Fitting a nanobody to a WHG domain-containing protein

The site on this target, a WHG domain-containing protein from the Terrabacteria group, poses a problem of mixed chemistry. It is mostly helical, with aromatic and aliphatic side chains lying among acidic ones. A binder has to cover the nonpolar surface while leaving each nearby charge either a polar partner or access to water.

Target sequence: MAAVNARSVAKALNCSTQPIFSYFSGMDDLKNALDQKAHDVFEQTVSEEAKDCPALEGSSNAYVRFATEQPRLFAHMFLREDGGMQSFGSELAREPMITAEASEKGLDSEKAKRVCEDVMLYAHGLAAMQATGRTNFTQPQIAQRVHEMHEMLLKK

Starting nanobody (VHH) sequence: QVQLQESGGGLVQAGGSLRLSCAASGRTSSIGFVGWFRKAPGKEREFVAAIVLSKDKTYYADSVKGRFAFSRDNAKNTVYLQMNSLKPEDTAVYYCVAAGSPYLGFFGLSRRIYWGQGTQVTVSS

The predicted pose of the binder on its target:
Amino acid sequence: MAAVNARSVAKALNCSTQPIFSYFSGMDDLKNALDQKAHDVFEQTVSEEAKDCPALEGSSNAYVRFATEQPRLFAHMFLREDGGMQSFGSELAREPMITAEASEKGLDSEKAKRVCEDVMLYAHGLAAMQATGRTNFTQPQIAQRVHEMHEMLLKK
Amino acid sequence: QVQLQESGGGLVQAGGSLRLSCAASGRTSSIGFVGWFRKAPGKEREFVAAIVLSKDKTYYADSVKGRFAFSRDNAKNTVYLQMNSLKPEDTAVYYCVAAGSPYLGFFGLSRRIYWGQGTQVTVSS
């Protein structure tokens, strides 16, 4: 879906500022609705993929699967110049996953944080390559690659 | 869209116990993660415990492992934190947090994180 902005619409309509102002309010509502829908689709994908997998690998696999299956939605959510994806989440949202990794793998929290961050970076690279068509790995191939990277990072 | 209400805090002597409750209302069917964080004066907020609902799996910070226990009552949309063997360093405001998935925040989608207003826990020596 092409990006919609008020300037391009105003050009097409050849309208006064009053109708344009009203349309701007409607466009903001539309963008919020698209963001809401994108979040819902992504959240459902993560929930389904993570059911049977370790927290870190399962979420990473779901992230790449989402990018593969919904490349335009993925780009809208995560590949934006305006910082739509904010450095892989907030510290508060990362703590449960880092704690789970530390507990499950017997790591101190600093090591668990680095492992989680590096797996996330790797998954993001795979997702971007899949979404742009530069790779076409199957989901089992993605899962194997994520697993191998995770194991490599655990080896110190 | 989701509102969380904590209760059960209070004053207790070291070695004692408290049970915190967090009741959720609103659009709770979208919640996949519920947890507890705490904030003490002069310290950063820290993770205490969480459950990933789809896996029915709980996680605890090292500082509370073995002393705190997480449980839930799905009929009441309520989670509990049983806090035993309390220490003065457990003194903090305890916040309930809910999200659709903890994994969403990890990938930069933290808009769906809901926080309660907090309940004070004070452990006297």

All structures and binding outcomes here come from computation, not measurement. Residues are numbered sequentially along each chain rather than by an antibody scheme.

In the starting model, the binder's third variable loop, CDR3, lays a largely hydrophobic stretch against target residues including Phe42, Tyr63, Met97 and Met120. The binder's framework covers target Leu92 and Pro96, and its CDR2 makes polar contacts with target Glu104. Each trial mutates the best design so far, called the current lead, and is judged against it.

Trial 1. F106W/G108H/S110N, all in CDR3, is inferior by the score. Beforehand, binder Phe106 rests against target Arg94, Met97, Cys116 and Met120, while binder Gly108 only grazes the target and Ser110 has no consistent partner. The variant cannot be placed reliably, so its contacts are unknown. All three side chains grow, which suggests crowding, but no single mutation can be blamed. The starting design remains the current lead.

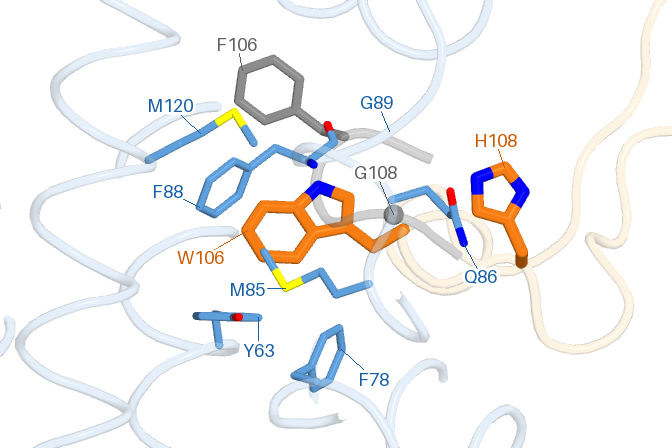
F106W and G108H laid onto the earlier pose, with old side chains gray, new ones orange and target residues, including Tyr63, Phe88 and Met120, blue. Dashes in these pictures mark polar contacts in a single prediction; only those that persist from model to model count as bonds in the text.

Trial 2. P102L/Y103T/R112Y, again in CDR3, comes out ahead in the prediction and becomes the current lead. Binder Leu102 lies against target Pro96 and Met97, where proline made only glancing contact. Binder Thr103 trades tyrosine's broad footprint for target Phe42. Binder Tyr112 keeps target His39 and adds Asp35, giving up arginine's salt bridge to Asp40. The pose shifts, so that binder Arg27 now pairs with target Asp40 and binder Ser101 hydrogen-bonds to target Glu43. Better nonpolar coverage and these polar pairings may both help, but the credit belongs to the whole set.

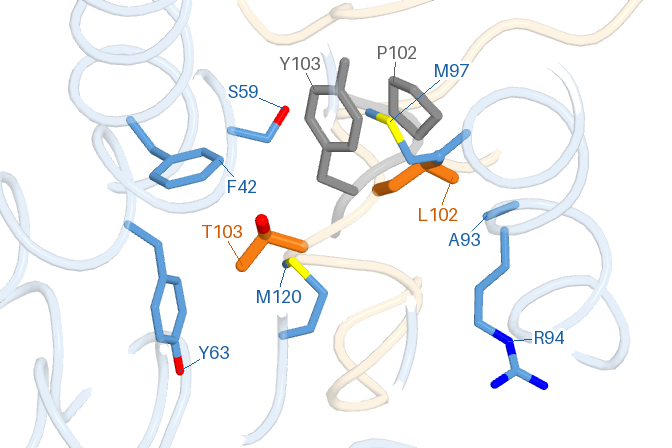
Y103T and P102L, with the old binder laid onto the new pose, near target Phe42, Ser59, Tyr63 and Met97.

Trial 3. G32T, in CDR1, is predicted to weaken binding and is dropped. Neither residue touches the target consistently, yet the pose moves. Binder Phe33, Phe37 and Phe47 find new contacts, while the losses include binder Arg27's salt bridge to target Asp40 and binder Leu102's contact with target Pro96. The effect seems indirect, perhaps because threonine restricts a backbone that glycine leaves flexible.

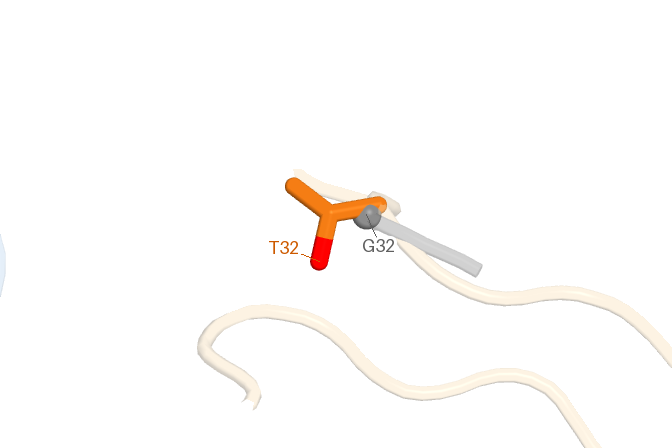
G32T, with the old binder laid onto the new pose and no target residue close enough to draw.

Trial 4. S110L is superior by the score and is carried forward. The binder's serine only brushes target Gln86, whereas leucine reaches Ser87 and Ser90. Elsewhere, binder Tyr59 gains target Thr99 and binder Phe37 loses target Glu95. The longer side chain plausibly covers surface that was out of this CDR3 position's reach.

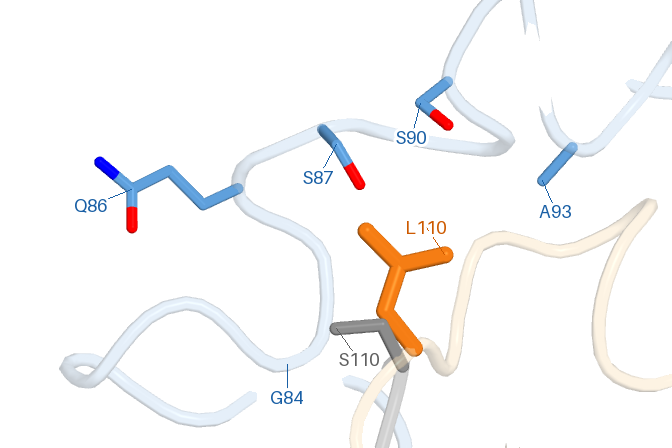
S110L beside target Gln86, Ser87 and Ser90.

Trial 5. F107R falls far behind in the prediction and is rejected. In the current lead, binder Phe107 nestles among target Ser59, Ser60, Tyr63, Met120 and Ala123, all on helices. The arginine variant yields no trustworthy pose. A likely reason is that burying a charge is costly, and none of these neighbors offers an opposite charge in return.

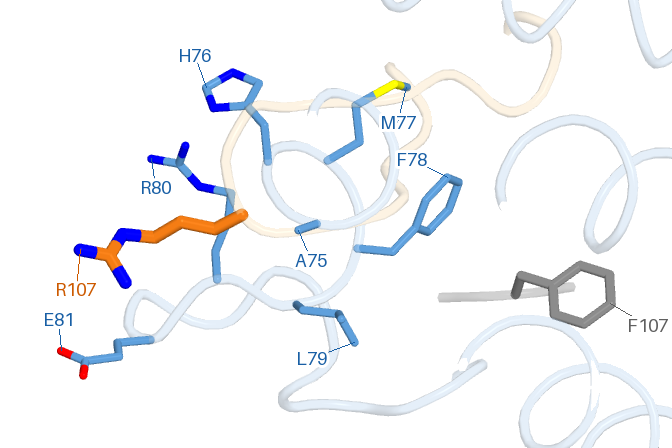
F107R laid onto the earlier pose, with target residues including Met77, Phe78 and Arg80.

Trial 6. T103Y, which restores the starting residue, is inferior by the score. In the current lead, binder Thr103 touches target Phe42, Val46 and Ser59 and hydrogen-bonds to that serine. Tyrosine extends to target Ala50, Ala55 and Met97 but loses both Phe42 and the hydrogen bond. A compact fit with a well-placed hydroxyl appears to matter more than reach, and threonine stays.

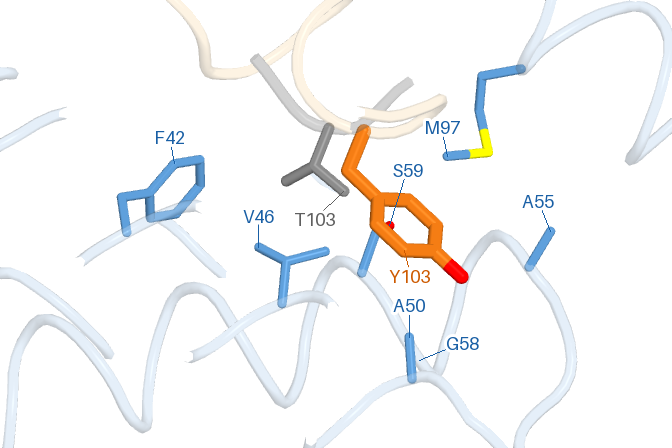
T103Y among target Phe42, Val46, Ala50, Ala55, Ser59 and Met97.

Trial 7. F106M leaves predicted binding about the same. Methionine keeps the ring's contacts with target Arg94, Met97, Cys116 and Met120, missing only Leu56. A flexible hydrophobic chain can apparently stand in for the aromatic one here. With no clear gain, the current lead keeps Phe106.

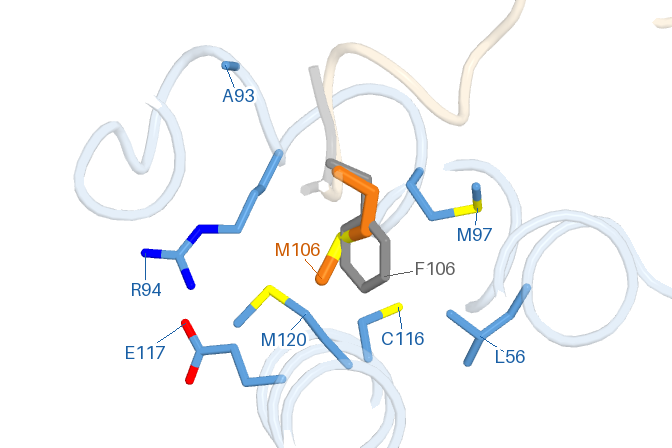
F106M amid target Leu56, Arg94, Met97, Cys116 and Met120.

Trial 8. G105L is predicted to strengthen binding greatly, and the variant becomes the current lead. This CDR3 glycine skims target Ala93 and Arg94, and leucine likewise only skims Ala93 and Pro96, while binder Leu104 loses target Phe42. The contacts do not explain the gain. One possibility is that replacing glycine limits the loop's freedom and favors its bound shape.

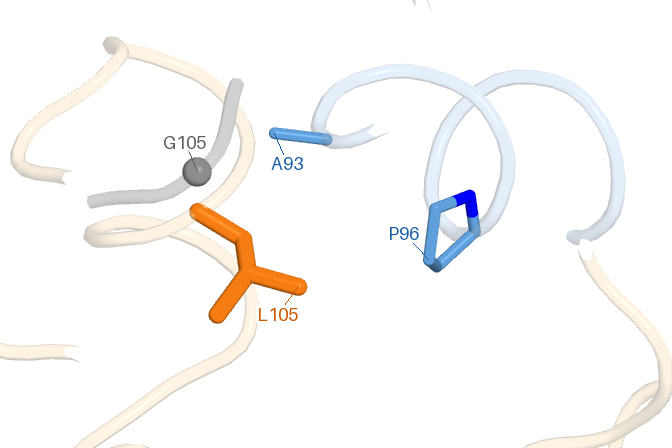
G105L next to target Ala93 and Pro96.

Trial 9. Y112G comes out behind in the prediction and is not kept. Binder Tyr112 lies against target Asp35, His39 and Met77 and hydrogen-bonds to the Asp35 backbone. Glycine retains only a faint touch on target His39. Binder Leu104, Leu105 and Arg111 pick up contacts, but these seem not to make up for the missing ring and hydrogen bond.

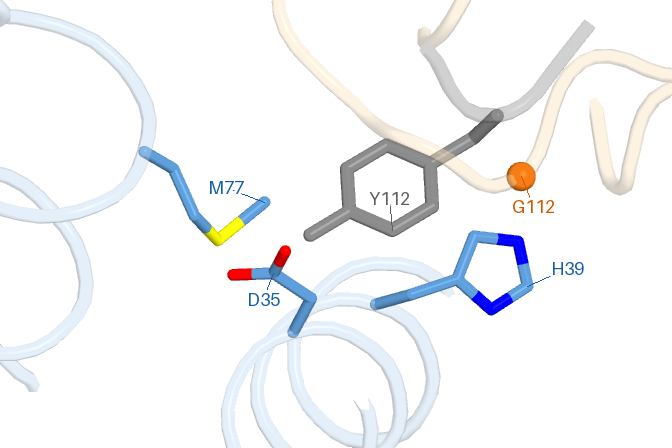
Y112G facing target Asp35, His39 and Met77.

Trial 10. Y112T is far inferior by the score, so tyrosine stays. Threonine holds target His39 but loses Asp35, Met77 and the backbone hydrogen bond. Among other adjustments, binder Leu109 exchanges target Phe78 for Met85. Both small replacements suggest that this position needs tyrosine's reach, although the contacts do not clearly explain why threonine fares worse than glycine.

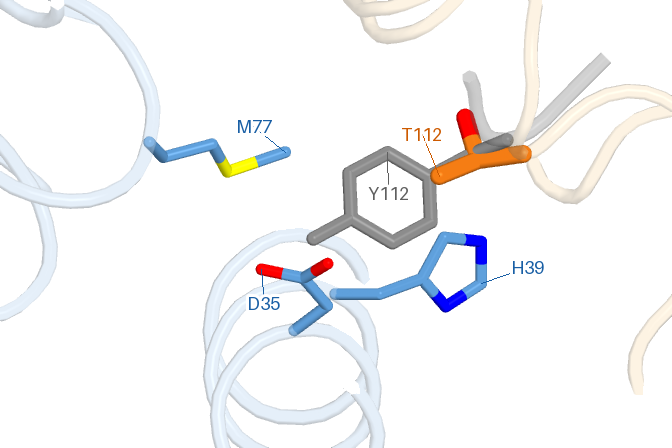
Y112T alongside target Asp35, His39 and Met77.

Trial 11. T103L is predicted to weaken binding sharply and is discarded. Leucine keeps target Phe42 and Ser59 and swaps Val46 for Ala62 and Tyr63, but its side chain cannot hydrogen-bond. Binder Ser101 also loses its bond to target Glu43, and binder Phe107 its contact with target Ser59. As with tyrosine, a larger residue forfeits threonine's polar link, and here it seems to disturb its neighbors too.

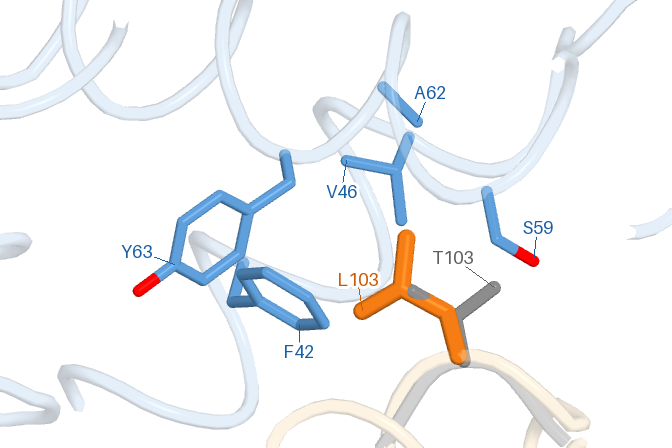
T103L among target Phe42, Val46, Ser59, Ala62 and Tyr63.

Trial 12. With S101I, the design lands far behind in the prediction, and the current lead stands. Binder Ser101 donates a hydrogen bond to target Glu43, whereas the isoleucine variant has no dependable placement. A bulky hydrocarbon would probably deprive the carboxylate of its partner and hinder its access to water.

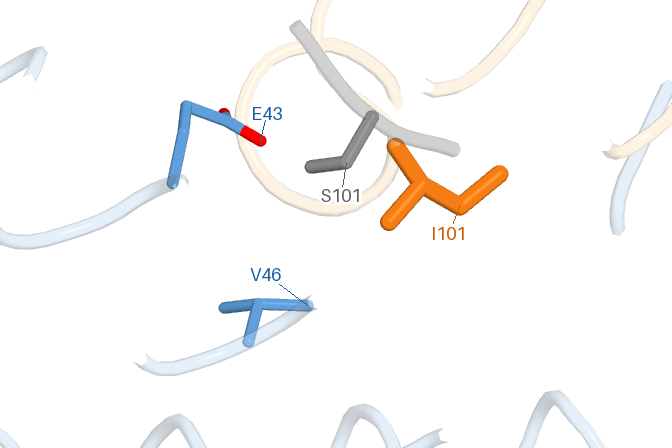
S101I near target Glu43 and Val46.

Trial 13. R27I/S101Y/F106V is far inferior by the score and is set aside. The mutations remove binder Arg27, which links CDR1 to target Gln36 and Asp40, replace the serine that bonds to target Glu43, and shorten the side chain lying against target Met97 and Met120. The new pose is too uncertain to interpret. Any of these changes could hurt, and their effects cannot be separated.

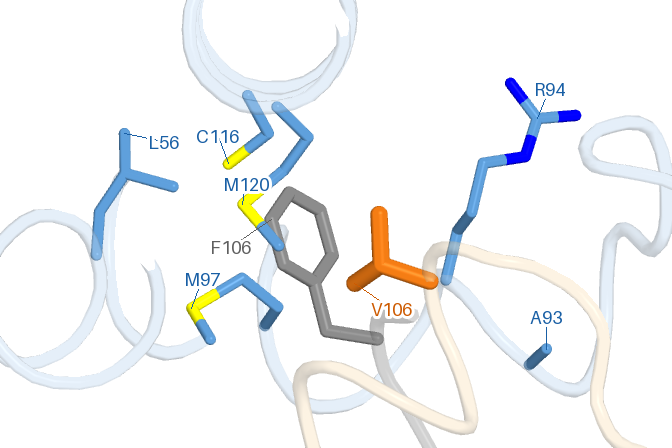
F106V with target Leu56, Arg94, Met97, Cys116 and Met120.

Trial 14. Binding is predicted to weaken with L102N, so leucine is retained. Both side chains touch target Pro96 and Met97, so the difference presumably lies in their chemistry. Asparagine's amide must shed water to sit on these nonpolar side chains and gains no hydrogen bond to the target in exchange.

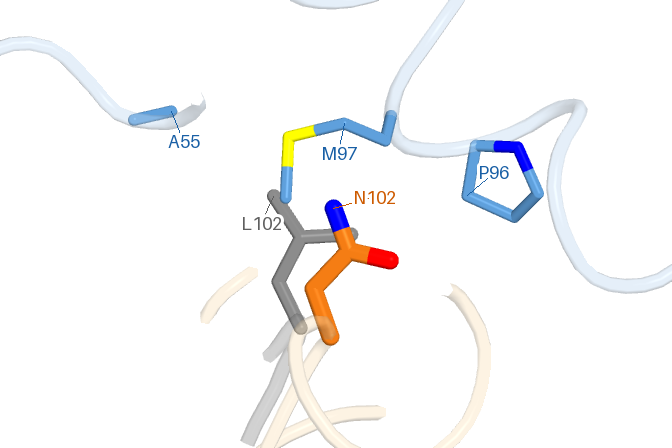
L102N beside target Ala55, Pro96 and Met97.

Trial 15. F107G comes out far behind in the prediction and is rejected. Glycine gives up the ring's contacts around target Tyr63 and Met120 and merely grazes Phe78 and Ser90. The pose shifts, parting binder Phe106 from target Leu56 and Arg94, and binder Arg45 from target Leu92. Together with the arginine result, this suggests that binder Phe107 anchors the loop.

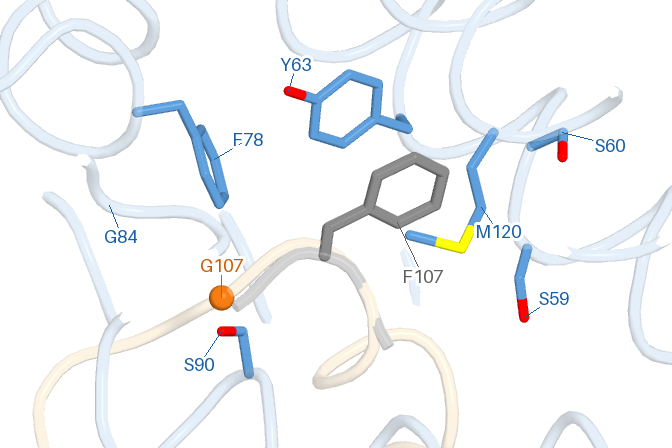
F107G with target residues including Ser59, Tyr63, Phe78, Ser90 and Met120.

Trial 16. L102M/T103P/L110E is predicted to weaken binding greatly and is not adopted. In a shifted pose, binder Met102 meets target His39, Phe42, Phe66 and Phe78 instead of Pro96 and Met97. Binder Pro103 loses the hydrogen bond to target Ser59 and scarcely reaches Ala93. Binder Glu110 bonds to target Ser90, whereas the current lead's leucine rests on target Phe88. New CDR1 and CDR2 contacts apparently fail to offset the rearranged CDR3 interface, and no one mutation can be singled out.

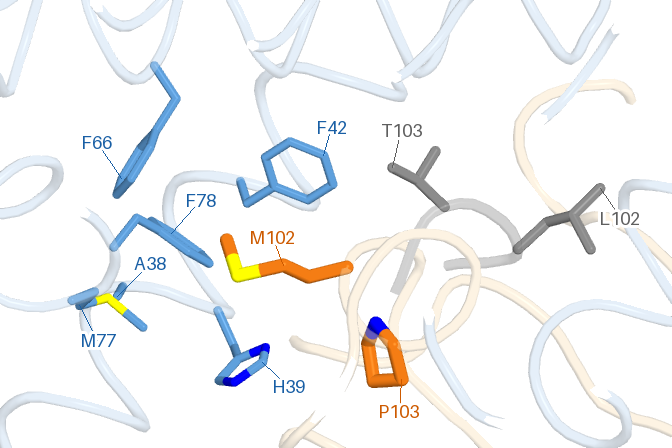
L102M and T103P, with the old binder laid onto the new pose, near target His39, Phe42, Phe66 and Phe78.

Trial 17. S101L is far inferior by the score, leaving the current lead unchanged. Leucine loses the hydrogen bond to target Glu43 and touches Cys53 in a target loop. The binder shifts, gaining CDR2 contacts with target Pro54 but losing framework contacts with target Leu92, Pro96 and Thr99. Like isoleucine, leucine seems too large and nonpolar for this position.

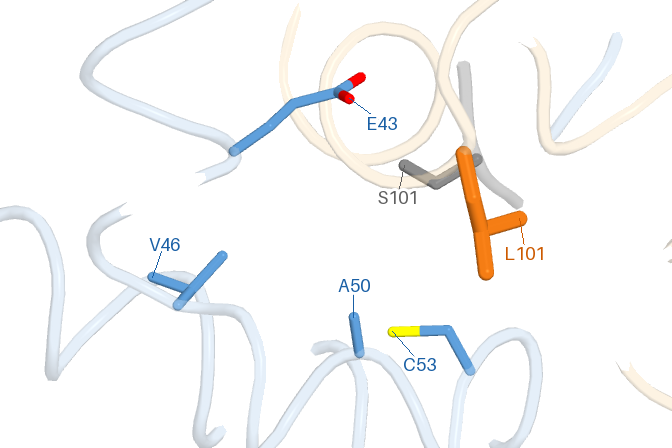
S101L near target Glu43, Val46, Ala50 and Cys53.

The best design overall comes from trial 8 and carries P102L/Y103T/G105L/S110L/R112Y, all in CDR3. It comes out far ahead of the starting nanobody in the prediction, and its interface is modelled with confidence.

Final sequence: QVQLQESGGGLVQAGGSLRLSCAASGRTSSIGFVGWFRKAPGKEREFVAAIVLSKDKTYYADSVKGRFAFSRDNAKNTVYLQMNSLKPEDTAVYYCVAAGSLTLLFFGLLRYIYWGQGTQVTVSS

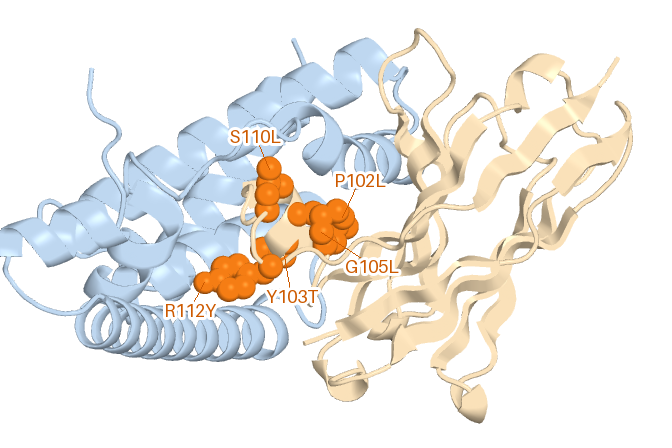
The whole final complex, with the target pale blue, the binder pale orange and the side chains that differ from the start as orange spheres.

Against this target, the predictions favor a largely hydrophobic CDR3. Binder Phe107 supplies a ring against target Tyr63 and Met120, position 106 accepts phenylalanine or methionine, and Leu102 suits target Pro96 and Met97. Leucine is preferred to glycine at binder position 105, despite little direct contact, and to serine at 110. Binder Leu109 and the framework residues covering target Leu92 and Pro96 extend the interface, though no trial tests them.

The predictions also favor precisely placed polar groups: a small serine at binder position 101 for target Glu43, threonine at 103 for target Ser59, and tyrosine at 112 for the backbone of target Asp35. Binder Arg27 supplies a countercharge to target Asp40, although its value is never isolated. The binder changes to avoid are bulky hydrophobic residues at 101, larger side chains at 103, a polar amide at 102, a charge or a missing side chain at 107, small residues at 112, and threonine in place of Gly32.